A glutamate, lying in a loop between two prolines, is the landmark of this site on a DUF59 domain-containing protein from Pseudomonadota. The binder is a helical miniprotein of 65 residues. All structures and binding outcomes here come from prediction, and none from measurement.

Target: MAVKITIADDDVALDTGGIAVDAPLREKAIHALRNVYDPELPINIYDLGLIYGLEIDEAAAKAHITMTLTAPNCPVAEELPRQAQAAVAAATGFATTLKLTFDPPWNKNDLTLDVKLALGLL

Starting binder: RRRERIRRILRRFIRYYRRRDPDYADVLEAFRNGHGHHHHGHFSDRDYRRAERAMRRLRDLLADQ

Predicted complex (target, then binder):
Amino acid sequence: MAVKITIADDDVALDTGGIAVDAPLREKAIHALRNVYDPELPINIYDLGLIYGLEIDEAAAKAHITMTLTAPNCPVAEELPRQAQAAVAAATGFATTLKLTFDPPWNKNDLTLDVKLALGLL
Amino acid sequence: RRRERIRRILRRFIRYYRRRDPDYADVLEAFRNGHGHHHHGHFSDRDYRRAERAMRRLRDLLADQ
Repeated sequence: MAVKITIADDDVALDTGGIAVDAPLREKAIHALRNVYDPELPINIYDLGLIYGLEIDEAAAKAHITMTLTAPNCPVAEELPRQAQAAVAAATGFATTLKLTFDPPWNKNDLTLDVKLALGLL
Repeated sequence: RRRERIRRILRRFIRYYRRRDPDYADVLEAFRNGHGHHHHGHFSDRDYRRAERAMRRLRDLLADQ
């Protein structure tokens, strides 16, 4: 099993993550979100489980993100929603909106399997 | 066991930050060695608090039963 996303730099094998120009827009958006990092941990926001929803409407040329933060009152993370919105807009070329929500609250079980394995949480 | 897992993960965090944010890596190294609280005045408040929160979050992640 190849792990393409790591919490440490020693396994960042691809400069851009190796995303194909003709990859589906949803895959490009997820790749872009994997380049947005938590300010305190070397874990990207997608693998941290912060993205609750990602809707790509190709007909309307619009994207919509639903996301959370690991804590509701974390001032150091206040830029993450803007970074996520900008990342998806750049990756898709689409106007991108974002809803920040804390329902449900973030749960450590939202970490992706790859991150859990890399951290030894399994 | 939990302290050893924490030290192992911190080594990976420190390796990630060593080239990207060496001041932060130094703070994390102090916490890994058990000296973080002793070196508070030698680090910026921002990096100290950042490392302190990261340690708490890491401990919470490892508190799975």

That glutamate is the target's E40. Substitutions are always in the binder, and each mutant is made from the reference, the best design so far.

## Mutant 1: Y17→W

The Y17→W mutant is predicted to bind less avidly than the reference. Y17, in helix 1, rests against target P42. With tryptophan there is no reliable pose, so poor accommodation of the larger ring is only a guess. The starting design remains the reference.

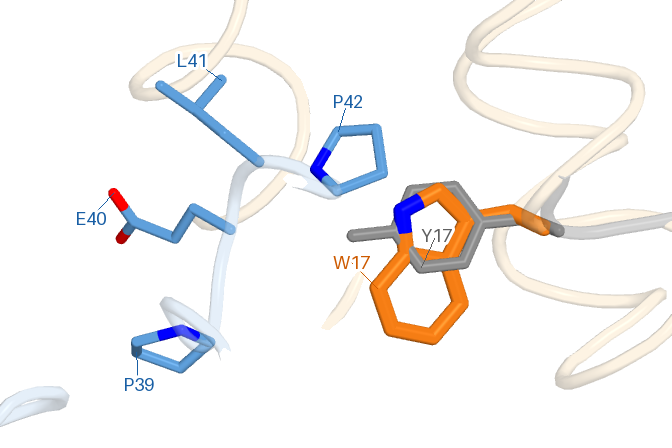
Y17→W overlaid on the earlier pose, with the old side chain gray, the new one orange and target P39 to P42 blue. Throughout, dashed lines are the polar contacts of just the one model drawn; the text follows the consensus of the predictions, so the two can differ.

## Mutant 2: R12→I

For the R12→I variant, modelled binding is worse. R12, in helix 1, hydrogen-bonds to the backbone of target A118. Isoleucine's side chain cannot, which may explain why the complex becomes uncertain. Arginine stays.

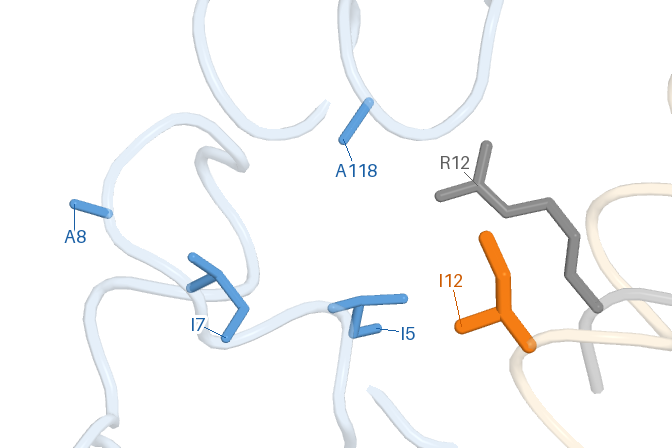
R12→I with target I5, I7, A8 and A118.

## Mutant 3: V27→A

Predicted binding for V27→A falls below that of the reference. V27, in helix 2, has no consistent target contact, and the mutant finds no dependable pose. The contacts do not explain this loss, and valine stays.

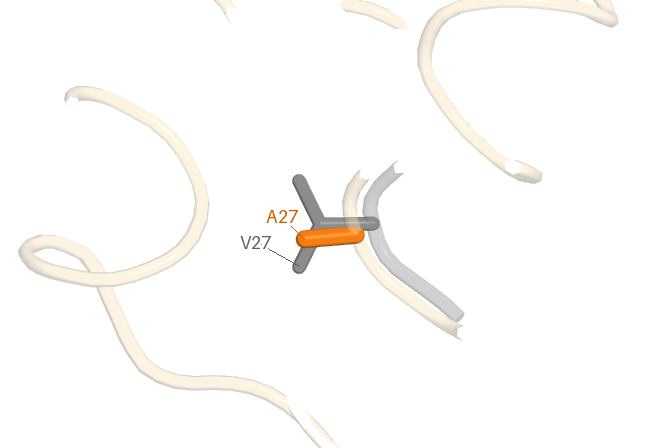
V27→A overlaid on the earlier pose, with no target residue close enough to draw.

## Mutant 4: L61→V and D64→Y

According to the model, L61→V with D64→Y decreases binding. L61, in helix 4, lies against target W106, while D64, in the tail, grazes target K108. Valine shortens the hydrophobic reach and tyrosine removes a charge near the lysine. The pose becomes uncertain, and either could be responsible. Neither is kept.

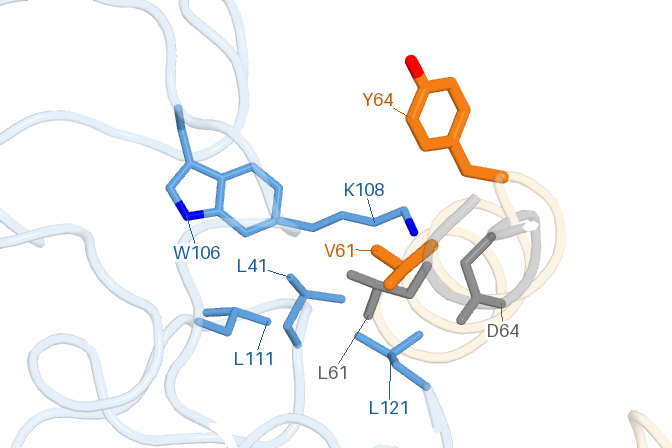
L61→V and D64→Y near target W106, K108 and L121.

## Mutant 5: R5→K and Y16→K

The predicted affinity with R5→K and Y16→K trails that of the reference. In helix 1, R5 hydrogen-bonds to the backbone of target G120, and Y16 leans on target A8 and P42. A lysine at 16 puts charge against nonpolar surface, but with two changes and no settled pose, the cause stays open. Both are dropped.

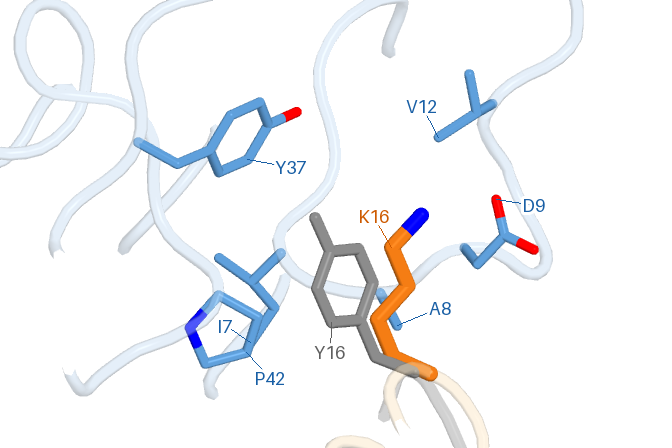
Y16→K overlaid on the earlier pose, near target A8, Y37 and P42.

## Mutant 6: Y24→R

The Y24→R mutant is expected to bind less tightly than the reference. Y24, in helix 2, hydrogen-bonds to the backbone of target E40. Arginine might seem a natural partner for a glutamate, yet no convincing pose emerges. It probably cannot place a donor where the rigid tyrosine does. Y24 stays.

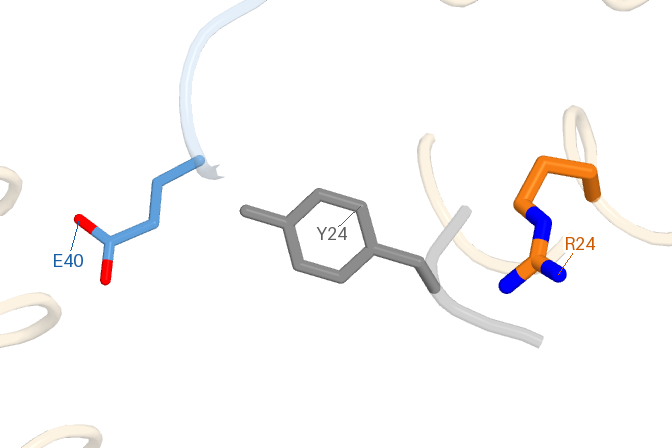
Y24→R overlaid on the earlier pose, beside target E40.

## Mutant 7: Y16→L

For the Y16→L variant, computed binding is weaker. Leucine is hydrophobic but lacks the flat face that Y16 offers target A8 and P42, and the model cannot place the mutant securely. Hydrophobicity alone seems insufficient, and the reference stands.

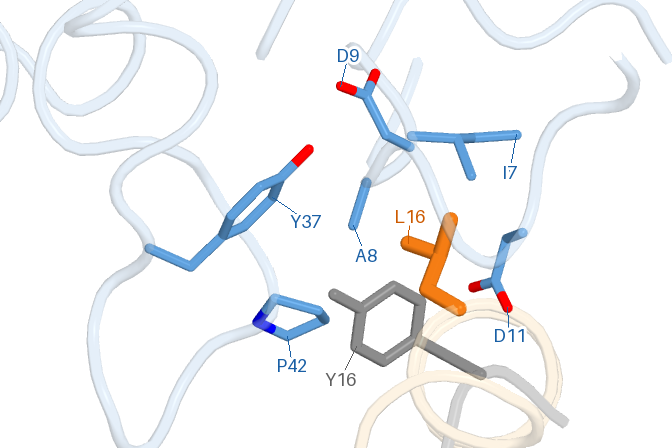
Y16→L near target A8, Y37 and P42.

## Mutant 8: Y16→F

Predicted binding for Y16→F rises above that of the reference. The ring keeps target P42 and trades A8 for Y37. Along the same helix, R5 gains packing and a backbone hydrogen bond with target L121, and I9 meets target G120. Since leucine fares worse, the position appears to want an aromatic ring, preferably without the hydroxyl. This mutant becomes the reference.

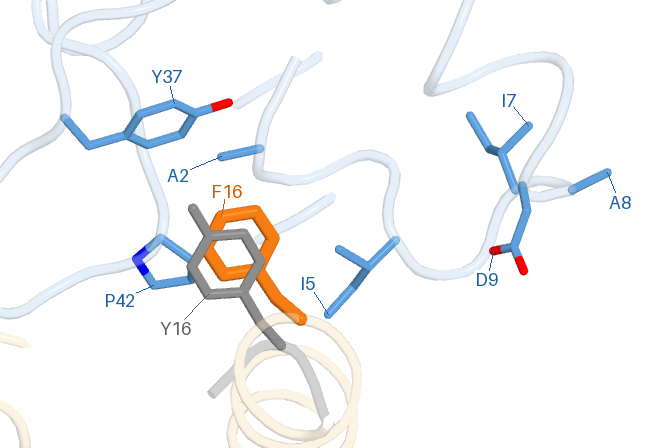
Y16→F near target A8, Y37 and P42.

## Mutant 9: Y17→Q

According to the model, Y17→Q sharply decreases binding. In this reference, Y17 both covers target P42 and hydrogen-bonds to the backbone of target L41. Glutamine can form hydrogen bonds but has no ring to lay against proline, a plausible reason for its unresolved pose. It is discarded.

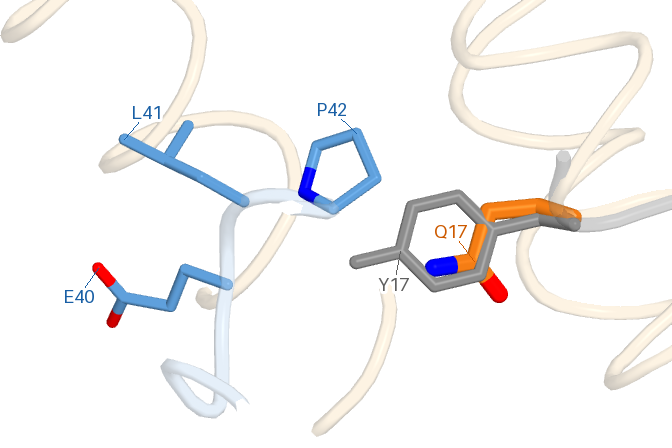
Y17→Q overlaid on the earlier pose, near target E40, L41 and P42.

## Mutant 10: A54→S and Q65→N

The predicted affinity with A54→S and Q65→N trails the reference by a wide margin. A54, in helix 4, sits against target E40, whereas the terminal Q65 only brushes target L121. Serine adds polarity at a close contact and favors helices less, but its effect cannot be separated from the asparagine's. No firm pose results, and neither is kept.

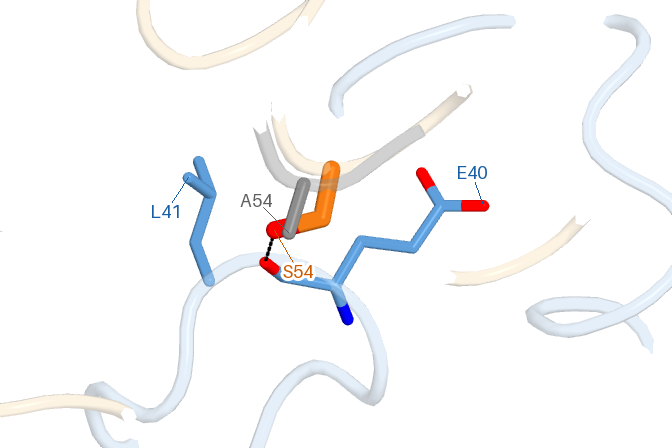
A54→S beside target E40 and L41.

## Mutant 11: L62→F

The L62→F mutant is predicted to bind far less avidly than the reference. L62, in helix 4, makes a leucine-to-leucine contact with target L121. The mutant has no trustworthy pose, perhaps because a broad, rigid ring fits this spot poorly. Leucine stays.

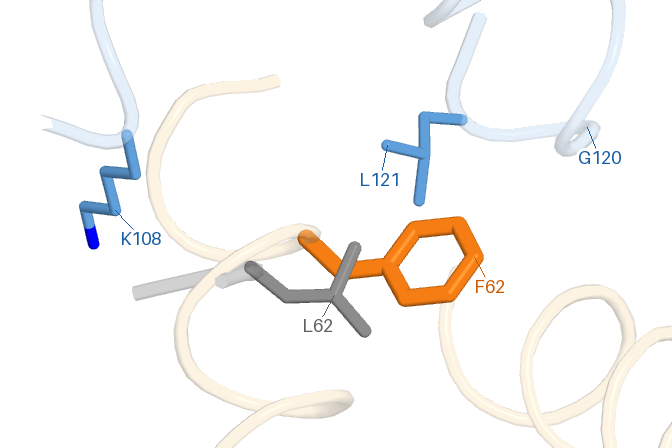
L62→F near target K108, G120 and L121.

## Mutant 12: R56→D

For the R56→D variant, modelled binding is better. Neither side chain at this helix 4 position holds a steady target contact, and R5 even loses its packing against target L121. The contacts therefore do not explain the gain, though easing charge repulsion in an arginine-rich helix might. This is the new reference.

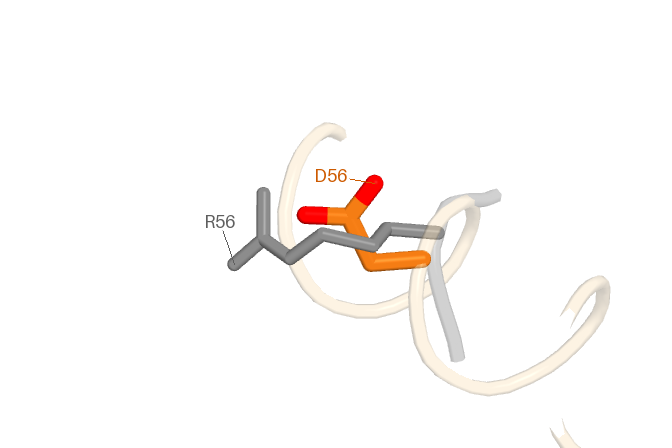
R56→D, with no target residue close enough to draw.

## Mutant 13: Y17→W

Predicted binding for Y17→W, now alongside F16 and D56, falls far below that of the reference. Tryptophan touches target P39 but gives up tyrosine's P42 packing and L41 hydrogen bond. R12 also loses its bond to the backbone of target L117, and R50 its packing on target E40. In this setting the ring seems to seat badly, so it is dropped.

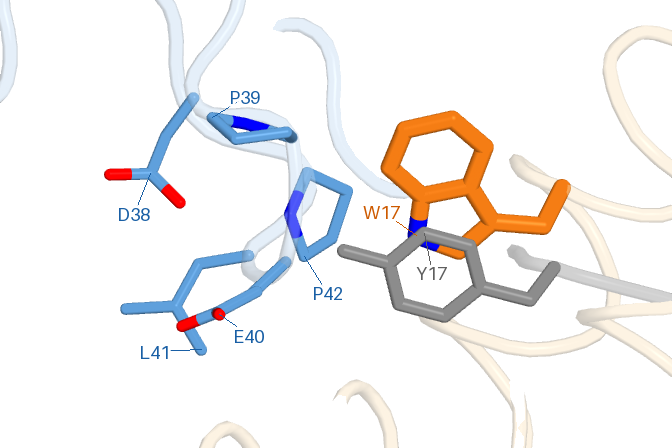
Y17→W beside target D38 to P42.

## Mutant 14: Y24→F

According to the model, Y24→F greatly decreases binding. Without the hydroxyl, residue 24 loses both its backbone hydrogen bond and its packing with target E40, and R50 stops packing there too. The same small change that helps at 16 hurts here, apparently because this hydroxyl holds the ring in place. Y24 stays.

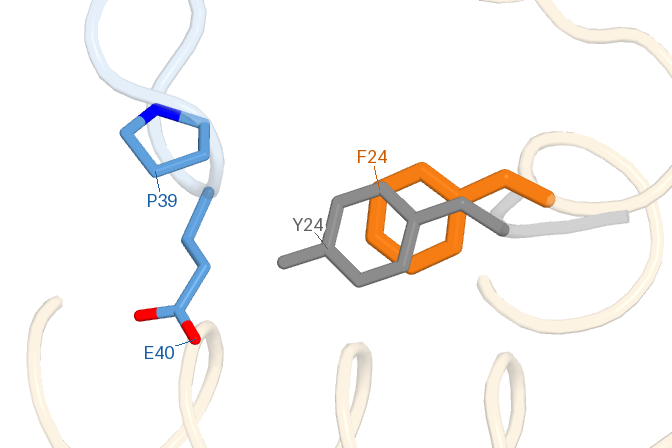
Y24→F beside target P39 and E40.

## Mutant 15: Y17→M

The predicted affinity with Y17→M lags far behind the reference. Methionine is flexible and nonpolar, offering neither a ring for target P42 nor a donor for the target L41 backbone. This may be why no stable pose appears. The reference is unchanged.

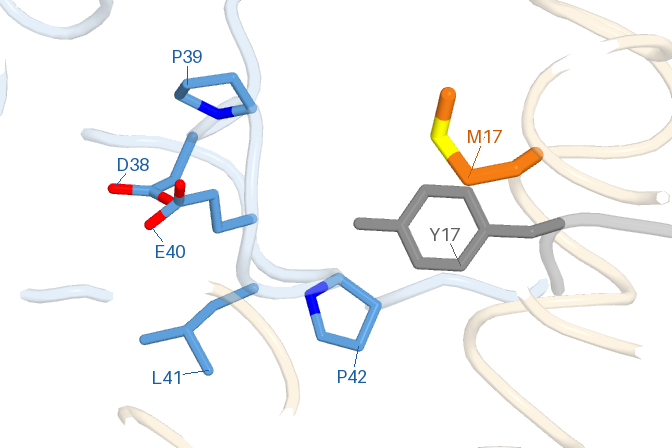
Y17→M beside target D38 to P42.

## Mutant 16: R12→E

The R12→E mutant is expected to bind less avidly than the reference. Arginine's hydrogen bond to the backbone of target L117 disappears, and glutamate finds no lasting partner, although I9 gains contact with target L119. As with isoleucine, the loss of a long, positive donor is a likely cause. R12 stays.

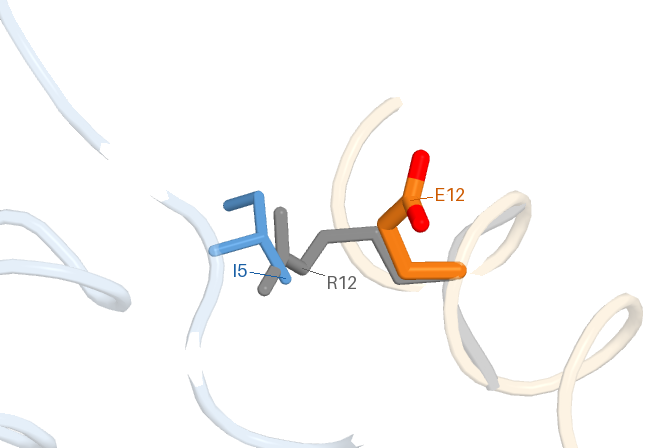
R12→E near target I5, with the old binder overlaid on the new pose.

## Mutant 17: Y17→L

For the Y17→L variant, computed binding is much worse, and the pose is undetermined. Like methionine, leucine cannot reproduce tyrosine's bond to target L41 or its flat contact with target P42. Aliphatic bulk appears to be no substitute, and it is not kept.

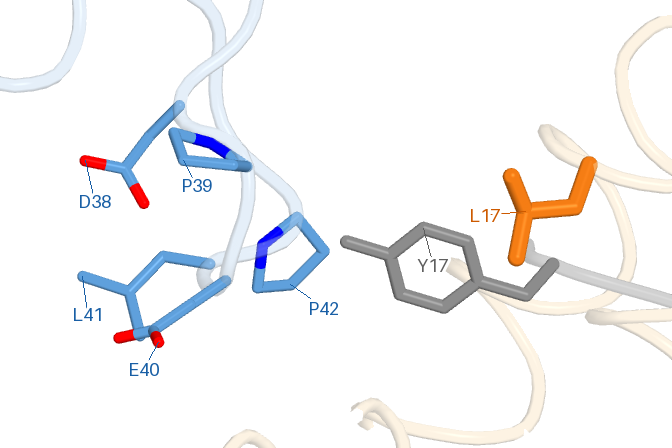
Y17→L beside target D38 to P42.

## Mutant 18: F13→W and Y17→W

Predicted binding for F13→W with Y17→W rises far above that of the reference. W13 keeps phenylalanine's packing on target L41 and P42, and replaces its packing on target L119 with a backbone hydrogen bond. W17, one helical turn away, now spans target P39 through P42, hydrogen-bonding to the backbone of E40 in place of L41.

Mutant 13 differs only in retaining F13, so W13 evidently changes how W17 seats. W13 is untested alone, so its independent value is unknown. The pair enters the reference.

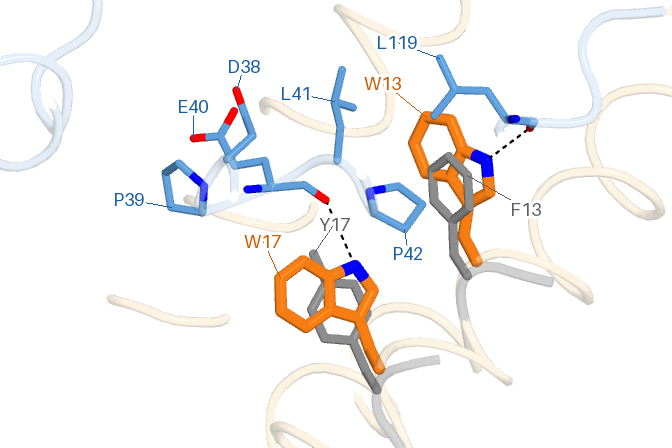
F13→W and Y17→W with target D38 to P42 and L119.

## Mutant 19: L61→F

According to the model, L61→F decreases binding. L61 now contacts target K108 and L121, and phenylalanine adds target L41, W106 and L111. R46 and R50 also reach target V76, and D60 packs against target K108. However, R57 loses its salt bridges to target D38 and E40, and W17 loses its E40 hydrogen bond. The added packing seems not to repay those polar losses, so leucine stays.

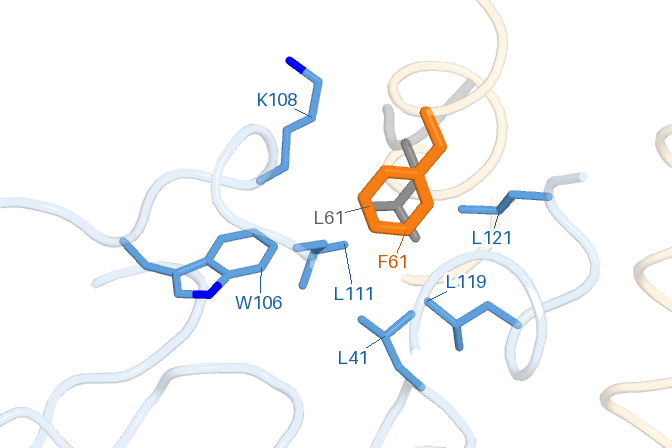
L61→F near target L41, W106, K108, L111 and L121.

## What the target wants

The best design is mutant 18, carrying F13→W, Y16→F, Y17→W and R56→D. It has a confidently modelled interface and is predicted to bind far better than the start.

Final binder: RRRERIRRILRRWIRFWRRRDPDYADVLEAFRNGHGHHHHGHFSDRDYRRAERAMDRLRDLLADQ

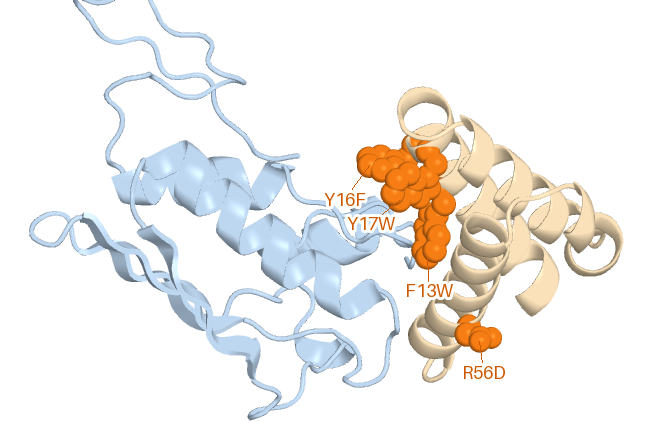
The final complex, with the target pale blue, the binder pale orange and side chains that differ from the start as orange spheres.

The predictions favor an aromatic cluster on helix 1 over the target's proline-rich loop: phenylalanine at 16 against Y37 and P42, and tryptophans together at 13 and 17. Around target E40, they favor the binder's Y24 hydroxyl, with binder R53 and R57 forming salt bridges and R50 bonding to the neighboring P39 backbone. Those three arginines are never varied, so their importance is inferred from contacts.

At the target's C-terminal end, the modelled interface uses binder R5, I9 and R12 along G120 and L121, leucines at 61 and 62 against L121, and binder D60 and D64 at K108. Aspartate is preferred to arginine at binder position 56, for unclear reasons.

The predictions argue against nonaromatic residues at binder positions 16 and 17, W17 without W13, replacing R12 or Y24, trimming V27, and phenylalanine at 61 or 62. Extra packing appears to be a poor bargain when it costs the polar contacts around target E40.